A methionine, with its long, flexible, greasy side chain, sits on a helix at the binding site of this target, a carrier domain-containing protein from Bacillota. The binder is a nanobody of 114 residues. Every structure and every effect on binding described here is predicted by computation, not measured.

The target sequence, which may be one domain of the protein: MERKEIIEKLIEFASLAFKVDASTLSEDTNLNELGTASMQRVSMTASIENEFDVMIPVARFGQFETISKLADYIEEEA

The starting nanobody: QVQLVESGGGLVQAGGSLRLSCAASGSTSGILFRGWYRQAPGKQRELVAAIDSEGEIDYADSVKGRFTLSRDNAKNTVYLQMNSLKPEDTAVYYCNVYEDRHYWGQGTQVTVSS

Structure prediction before any mutation:
Amino acid sequence: MERKEIIEKLIEFASLAFKVDASTLSEDTNLNELGTASMQRVSMTASIENEFDVMIPVARFGQFETISKLADYIEEEA
Amino acid sequence: QVQLVESGGGLVQAGGSLRLSCAASGSTSGILFRGWYRQAPGKQRELVAAIDSEGEIDYADSVKGRFTLSRDNAKNTVYLQMNSLKPEDTAVYYCNVYEDRHYWGQGTQVTVSS
Repeated sequence: MERKEIIEKLIEFASLAFKVDASTLSEDTNLNELGTASMQRVSMTASIENEFDVMIPVARFGQFETISKLADYIEEEA
Repeated sequence: QVQLVESGGGLVQAGGSLRLSCAASGSTSGILFRGWYRQAPGKQRELVAAIDSEGEIDYADSVKGRFTLSRDNAKNTVYLQMNSLKPEDTAVYYCNVYEDRHYWGQGTQVTVSS
């Protein structure tokens, strides 16, 4: 899967998990500023696991900061 | 390990109701979140409703006011009451628990005809 497609899916996942309009998001959006509730993070990790078969423990989610950094990790682990 | 058994899906007309249930078994003492996700063909799997260990419930905006998540701790079971169903609710519904990772049921089909 190409990086552009990964980023597009991650934007969609973040839009659903954090309940924000996808048009307001970019690969540089700081996910920790959108929300820090564990349930929102758990929801996004479920979408990532389902789509990419990549496991991200919820406790480590905040280390990625941006969609771009999540995409880097997904490319390395996929 | 956690095992999940789903039931209650089916075919229903728009405006109708269904109730899904999900019983958990195995090593369930560490469950942090439990609830339901759904996935329509060609779409992303999305959260429908989840409850944490303290009883706080979160719903997807698209189902608020129509779906109700509840639990029976004695039976280790959660229920999703789905009212005022719409064709856009058509999906495979997956029971989910999160402990140290996600555990998933097999999925149950819900089809809402117009």

Numbering runs sequentially along each chain and follows no antibody scheme. Residues belong to the binder unless marked as the target's.

At the start, that methionine, target M39, lies against F33 of CDR1 and A50, D52 and D58 of CDR2. D58 also forms a salt bridge with target K19. In CDR3, Y98 and H102 both meet target V42, while framework residues Y37, L47 and W104 rest along the same target helix. Each step applies mutations to the baseline, meaning the best design so far.

Q: Do F33L, A50T and Y98L together strengthen the predicted binding to the target?

A: No, predicted binding gets far weaker. In the baseline, F33 covers target S38, M39 and V42, A50 touches target M39, and Y98 hydrogen-bonds to the backbone of target V58. A leucine side chain cannot make that bond, which may matter, but the variant has no reliable placement on the target and the mutations cannot be judged separately.

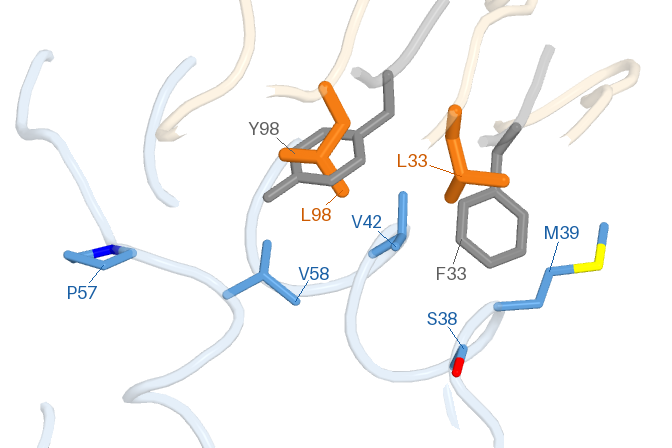
Y98L and F33L beside target S38, M39, V42 and V58, with old side chains in gray, new ones in orange and target residues in blue. Here and below, any dashes link polar atoms that lie close in one sampled model; the description keeps to bonds found in a majority of the models.

Q: Does modelled binding get worse or better with F33P and E56K?

A: Worse, most likely. Proline removes the aromatic ring from CDR1 and constrains the backbone, while lysine reverses the charge of a CDR2 residue that only grazes target M39. The modelled complex is too uncertain to show which change does the harm.

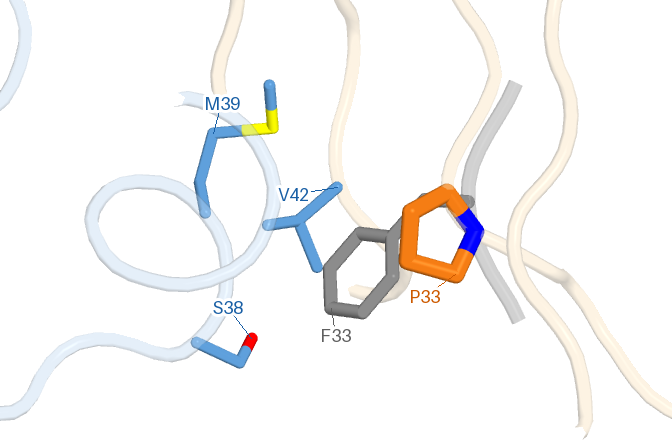
F33P with target S38, M39 and V42.

Q: Could E56A and D58E cost the binder some of its grip?

A: No, the predicted grip stays about as before, and the baseline is unchanged. E58 keeps both the salt bridge to target K19 and the contact with target M39, so a longer acid appears to serve. Positions 52 and 56 lose touch with that methionine at no evident net cost.

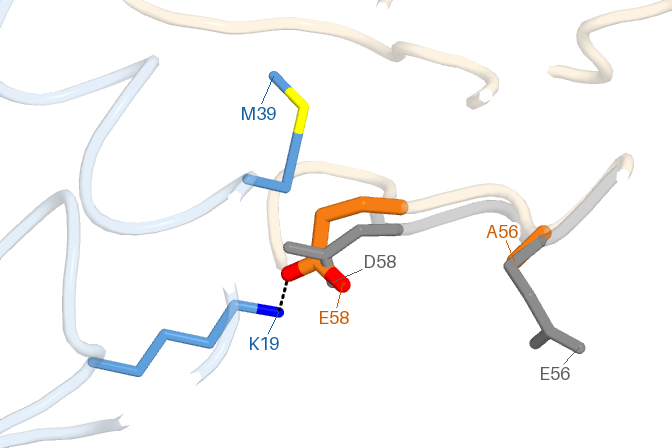
D58E and E56A with target K19 and M39.

Q: Is the variant with F33W, A50V and D58S predicted to improve on the baseline?

A: No, it is a large setback. All three positions touch target M39 in the baseline. Tryptophan and valine add bulk there, and serine gives up the charge that pairs with target K19. Crowding and lost attraction are plausible causes, though no dependable structure emerges to confirm either.

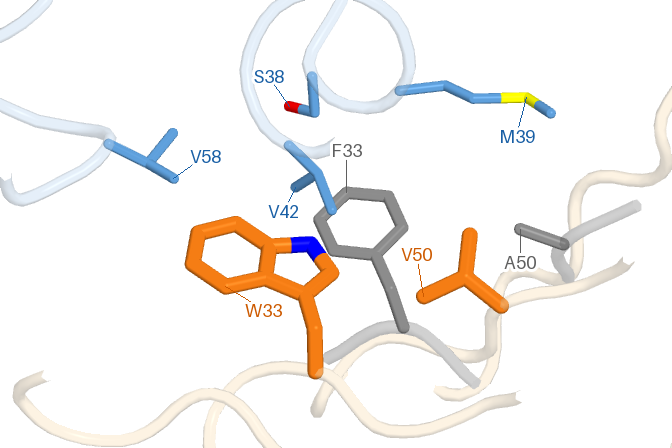
F33W and A50V with target S38, M39, V42 and V58.

Q: Does F33T alone strengthen the predicted binding?

A: Yes, it strengthens predicted binding, and T33 enters the baseline. Where phenylalanine spans target S38, M39 and V42, the small, polar threonine touches only the methionine. Lost contacts do not in themselves explain a gain, but a compact residue may let the surrounding binder surface settle more comfortably on the helix.

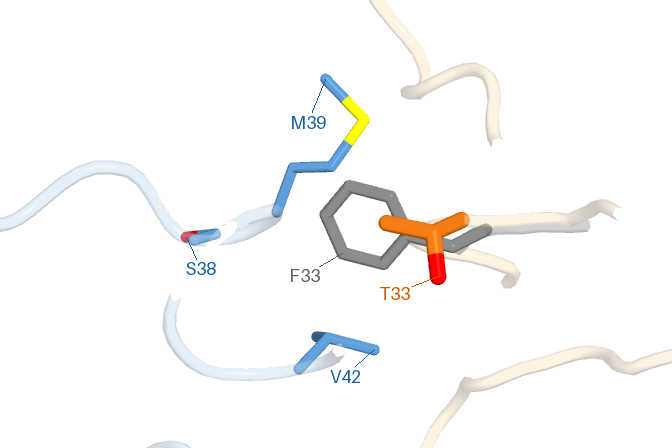
F33T with target S38, M39 and V42.

Q: Is binding expected to get worse or better with Y59S and Y98W?

A: Worse, most likely. Position 59 in CDR2 bonds to target K19 through its backbone, and serine preserves that link. W98 still lies against target V42 and V58 but loses the hydrogen bond to the latter's backbone, and A50 slips off target M39. The missing bond is a reasonable suspect, although Y59S may contribute.

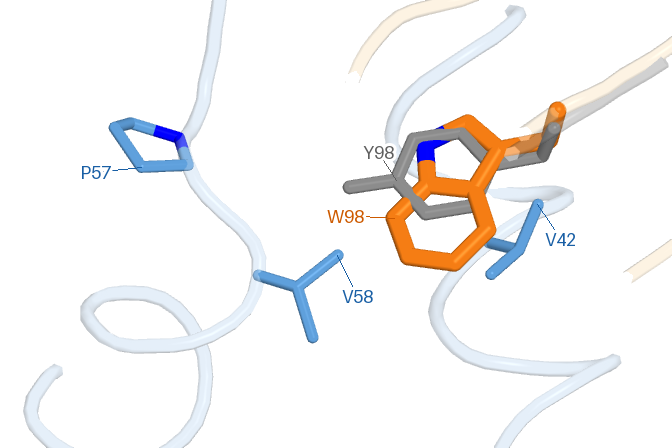
Y98W with target V42, P57 and V58.

Q: Could H102F cost the binder some of its grip on the target?

A: Yes, the predicted grip loosens greatly. In the baseline, this CDR3 histidine nestles against target V42, A46 and E49, with hydrogen bonds to target T45 and the backbone of target A46. Phenylalanine offers a ring without the nitrogens, and the variant finds no convincing position on the target. The site probably needs histidine's polar atoms, its smaller size, or both.

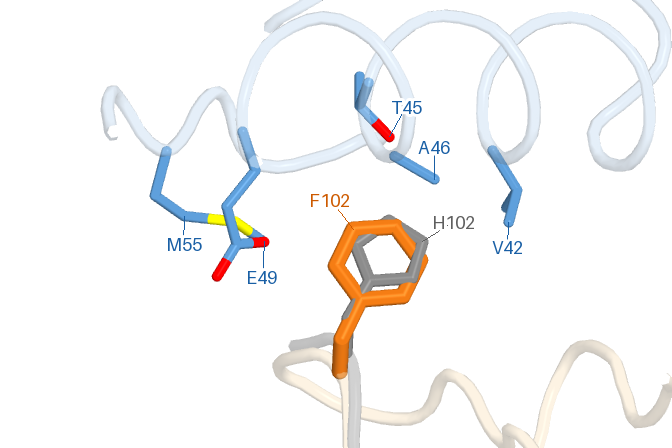
H102F with target V42, T45, A46 and E49.

Q: Are T33M and A50Y together predicted to be an improvement on the baseline?

A: No, they fall far behind it. Two small residues that touch target M39 become much larger at once. They may compete for room around the methionine, but the binder's placement is too doubtful to reveal the new contacts.

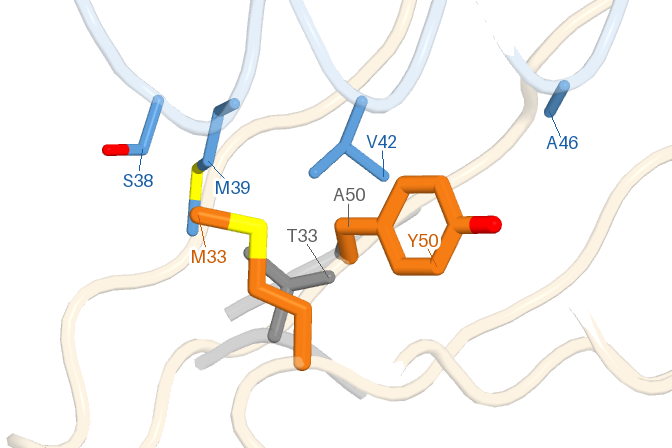
T33M and A50Y with target S38, M39, V42 and A46.

Q: Does Y98H strengthen the computed binding to the target?

A: No, computed binding gets much weaker. Histidine keeps the contacts with target V42 and V58 but not the hydrogen bond to the target backbone, presumably because it cannot reach as far as the tyrosine hydroxyl. In the framework, Q44 gains a contact with target E12 and R45 a hydrogen bond to target N50, without making up the difference.

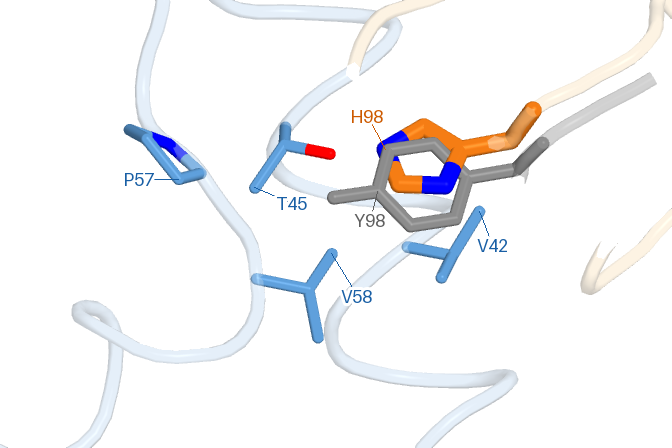
Y98H with target V42, T45, P57 and V58.

Q: With D52N and Y98L, does predicted binding get worse or better?

A: Far worse, most likely. N52 touches target M39 as aspartate does. L98 keeps the greasy contacts with target V42 and V58, but the backbone hydrogen bond disappears again. A50 leaves target M39, while T33, Q44 and R45 gain interactions with target V42, E12 and N50, respectively. The result resembles Y98H, though neutralizing D52 may also count.

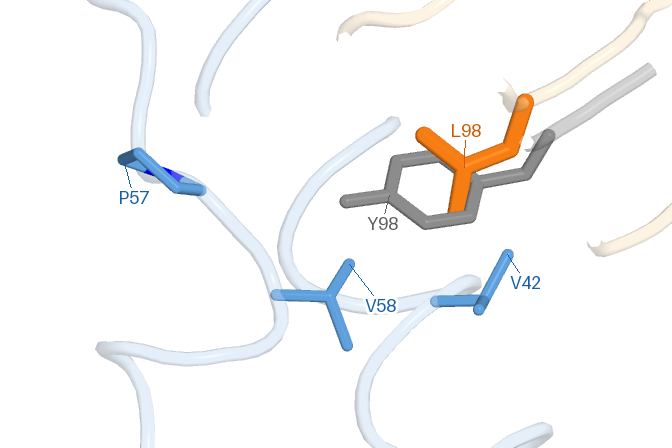
Y98L with target V42, P57 and V58.

Q: Could I51L and Y98F cost the binder some of its hold?

A: Yes, the modelled hold loosens sharply. Position 51 in CDR2 only brushes target M39 with either residue. F98 still rests on target V42 and V58, but lacks the hydroxyl and loses the hydrogen bond. T33 also parts from target M39, and H102 from target E49. Although I51L is not tested alone, this adds to the case for the hydroxyl.

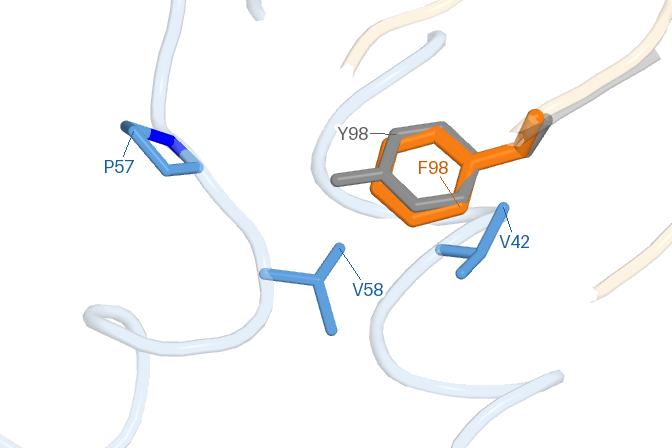
Y98F with target V42, P57 and V58.

Q: Is T33M by itself predicted to improve on the baseline?

A: No, it is a move backward. Methionine keeps the contact with target M39 and extends to target V42, but A50 loses its own contact with target M39. Like the original phenylalanine, it touches more of the target than threonine and fares worse, which suggests that bulk here interferes with neighboring residues.

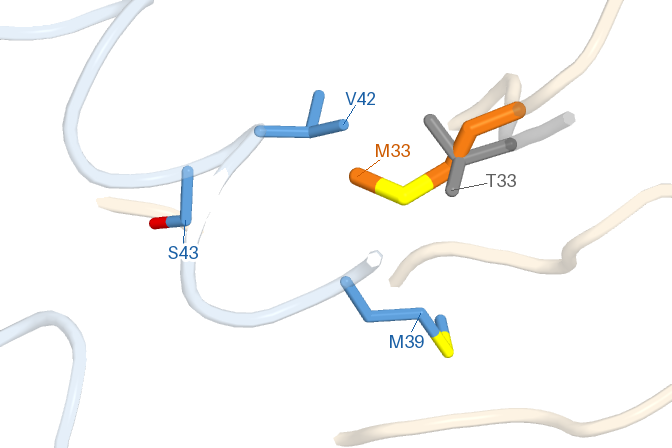
T33M with target M39, V42 and S43.

Q: Do A50H and E99A strengthen the predicted binding?

A: Yes, predicted binding is stronger, and both join the baseline. H50 keeps alanine's contact with target M39, hydrogen-bonds to its backbone and reaches target V42. Y37 and L47 settle onto target S43, while T33 and D58 ease away from target M39. Position 99 in CDR3 has no lasting contact before or after, so histidine's combination of packing and polarity is the likelier cause, though the step does not isolate it.

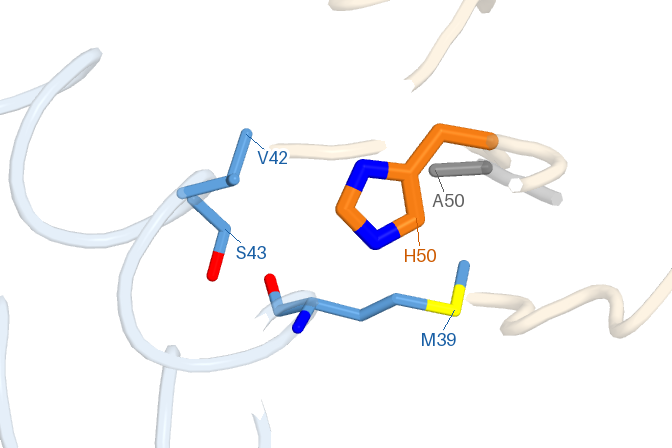
A50H with target M39, V42 and S43.

Q: Does modelled binding get worse or better with R34M, I57L and D100N?

A: Better, most likely, and all three are carried forward. Neither position 34 in CDR1 nor position 100 in CDR3 engages the target steadily, before or after. Position 57 in CDR2 still just skims target M39, and Y37 loses its contact with target S43. The contacts do not explain this gain.

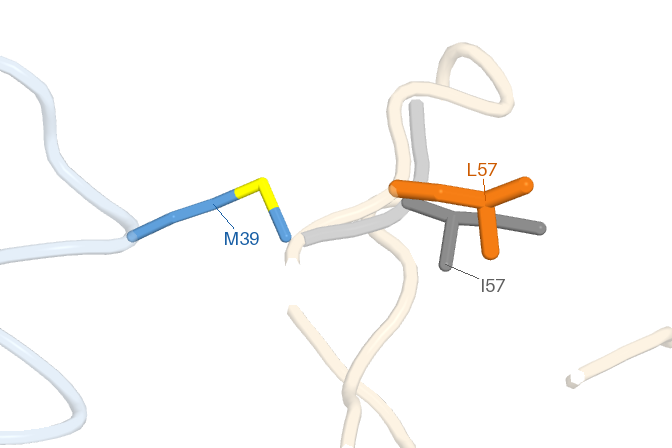
I57L with target M39.

Q: Could D52L and D58L cost the binder some of its grip?

A: Yes, the predicted grip loosens severely, leaving no trustworthy arrangement of the complex. In the baseline, D52 lies against target M39 and D58 pairs with target K19. Leucine might seem a natural neighbor for methionine, but it cannot form a salt bridge, and this part of CDR2 may need to stay polar.

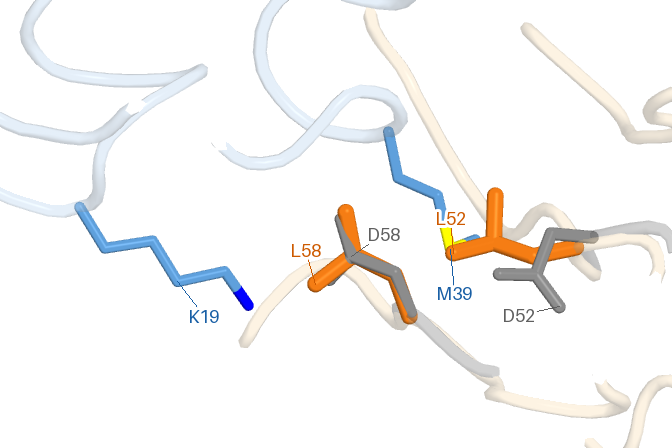
D58L and D52L with target K19 and M39, the variant laid onto the earlier design's pose.

Q: Is the variant with T33F, H50L and Y98S predicted to improve on the baseline?

A: No, it is a major setback. It restores bulk at 33, replaces the histidine lying on target M39 and V42, and removes the tyrosine that bonds to target V58. Earlier steps make each mutation suspect, but the variant cannot be placed with confidence and their shares are unknown.

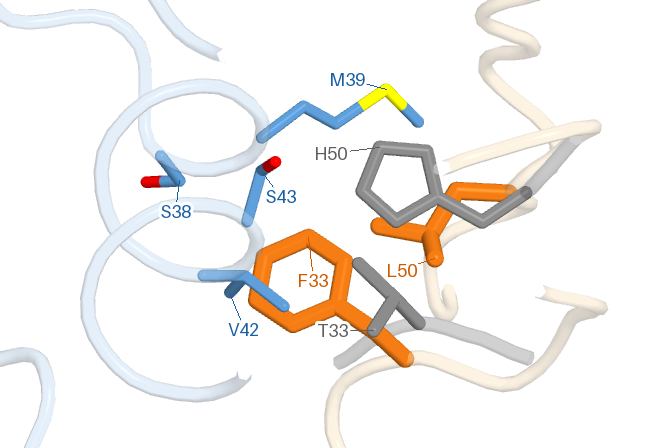
H50L and T33F with target S38, M39, V42 and S43.

Q: Do H50A and D52N strengthen the computed binding?

A: No, computed binding gets far weaker. Alanine loses histidine's contact with target V42 and scarcely reaches target M39, which N52 still touches. L47 also leaves target S43, and framework D61 loses a salt bridge to target K19. This fits a role for H50 in seating the binder, although D52N appears only in losing variants and may share the blame.

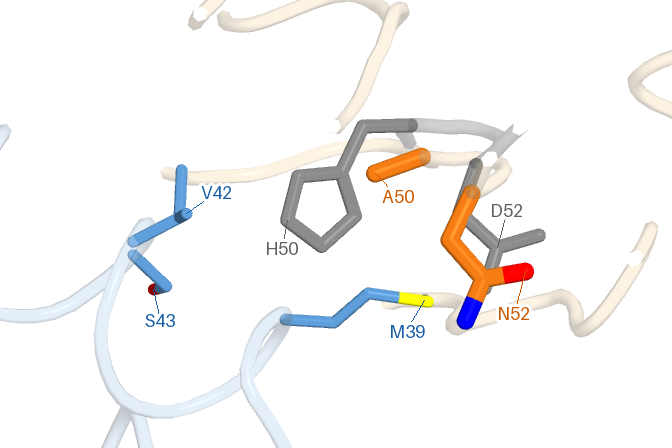
H50A and D52N with target M39, V42 and S43.

Q: Is binding expected to get worse or better with Y98M?

A: Much worse, most likely. Methionine preserves the nonpolar contacts with target V42 and V58, but not the hydrogen bond to the backbone of target V58. With no other mutation involved, this suggests that greasy contact alone cannot replace tyrosine.

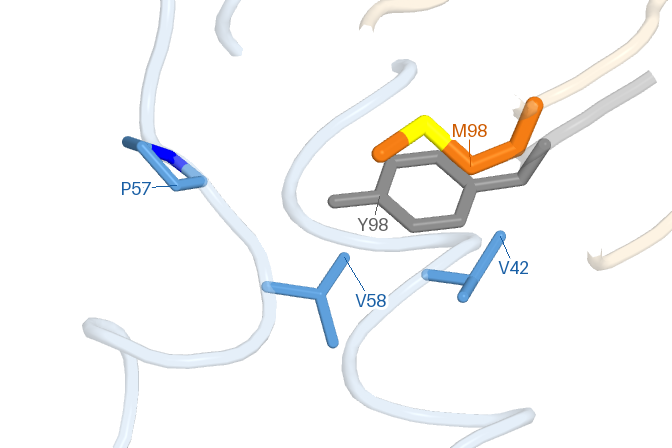
Y98M with target V42, P57 and V58.

The best design overall carries F33T, R34M, A50H, I57L, E99A and D100N. It is predicted to bind far better than the starting nanobody, with moderate confidence in the modelled interface.

Its sequence: QVQLVESGGGLVQAGGSLRLSCAASGSTSGILTMGWYRQAPGKQRELVAHIDSEGELDYADSVKGRFTLSRDNAKNTVYLQMNSLKPEDTAVYYCNVYANRHYWGQGTQVTVSS

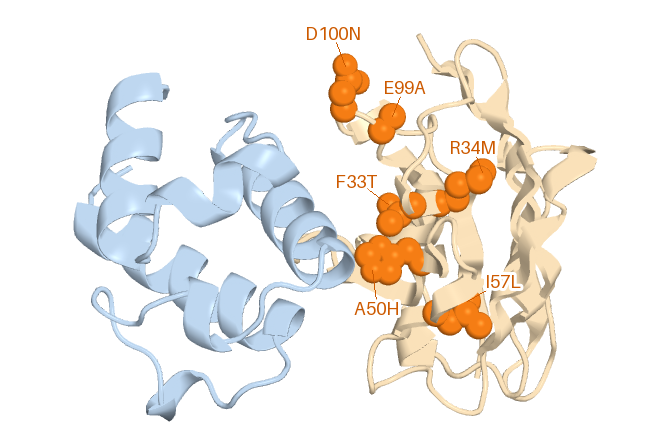
The whole final complex, with the target in pale blue, the binder in pale orange and side chains that differ from the start as orange spheres.

Against this target, the predictions favor rings that can both pack and hydrogen-bond. The clearest case is Y98, which lies on target V42 and V58 and bonds to the latter's backbone. H102 plays a similar part around target V42, T45 and A46. Beside target M39, the favored arrangement is a small threonine at 33 with histidine at 50, although that histidine's hydrogen bond does not persist in the final model and its packing may matter more.

Around this core, the predictions favor keeping D52 beside target M39 and an acid at 58, either aspartate or glutamate, facing target K19 along with D61. Framework residues Y37, Q44, R45, L47 and W104 complete the modelled interface, but no step tests them.

The changes to avoid are replacing Y98, even with another aromatic residue, putting phenylalanine at 102, and adding bulk at 33. On the less direct evidence of combined mutations, the predictions also disfavor giving up H50 or removing the acids at 52 and 58.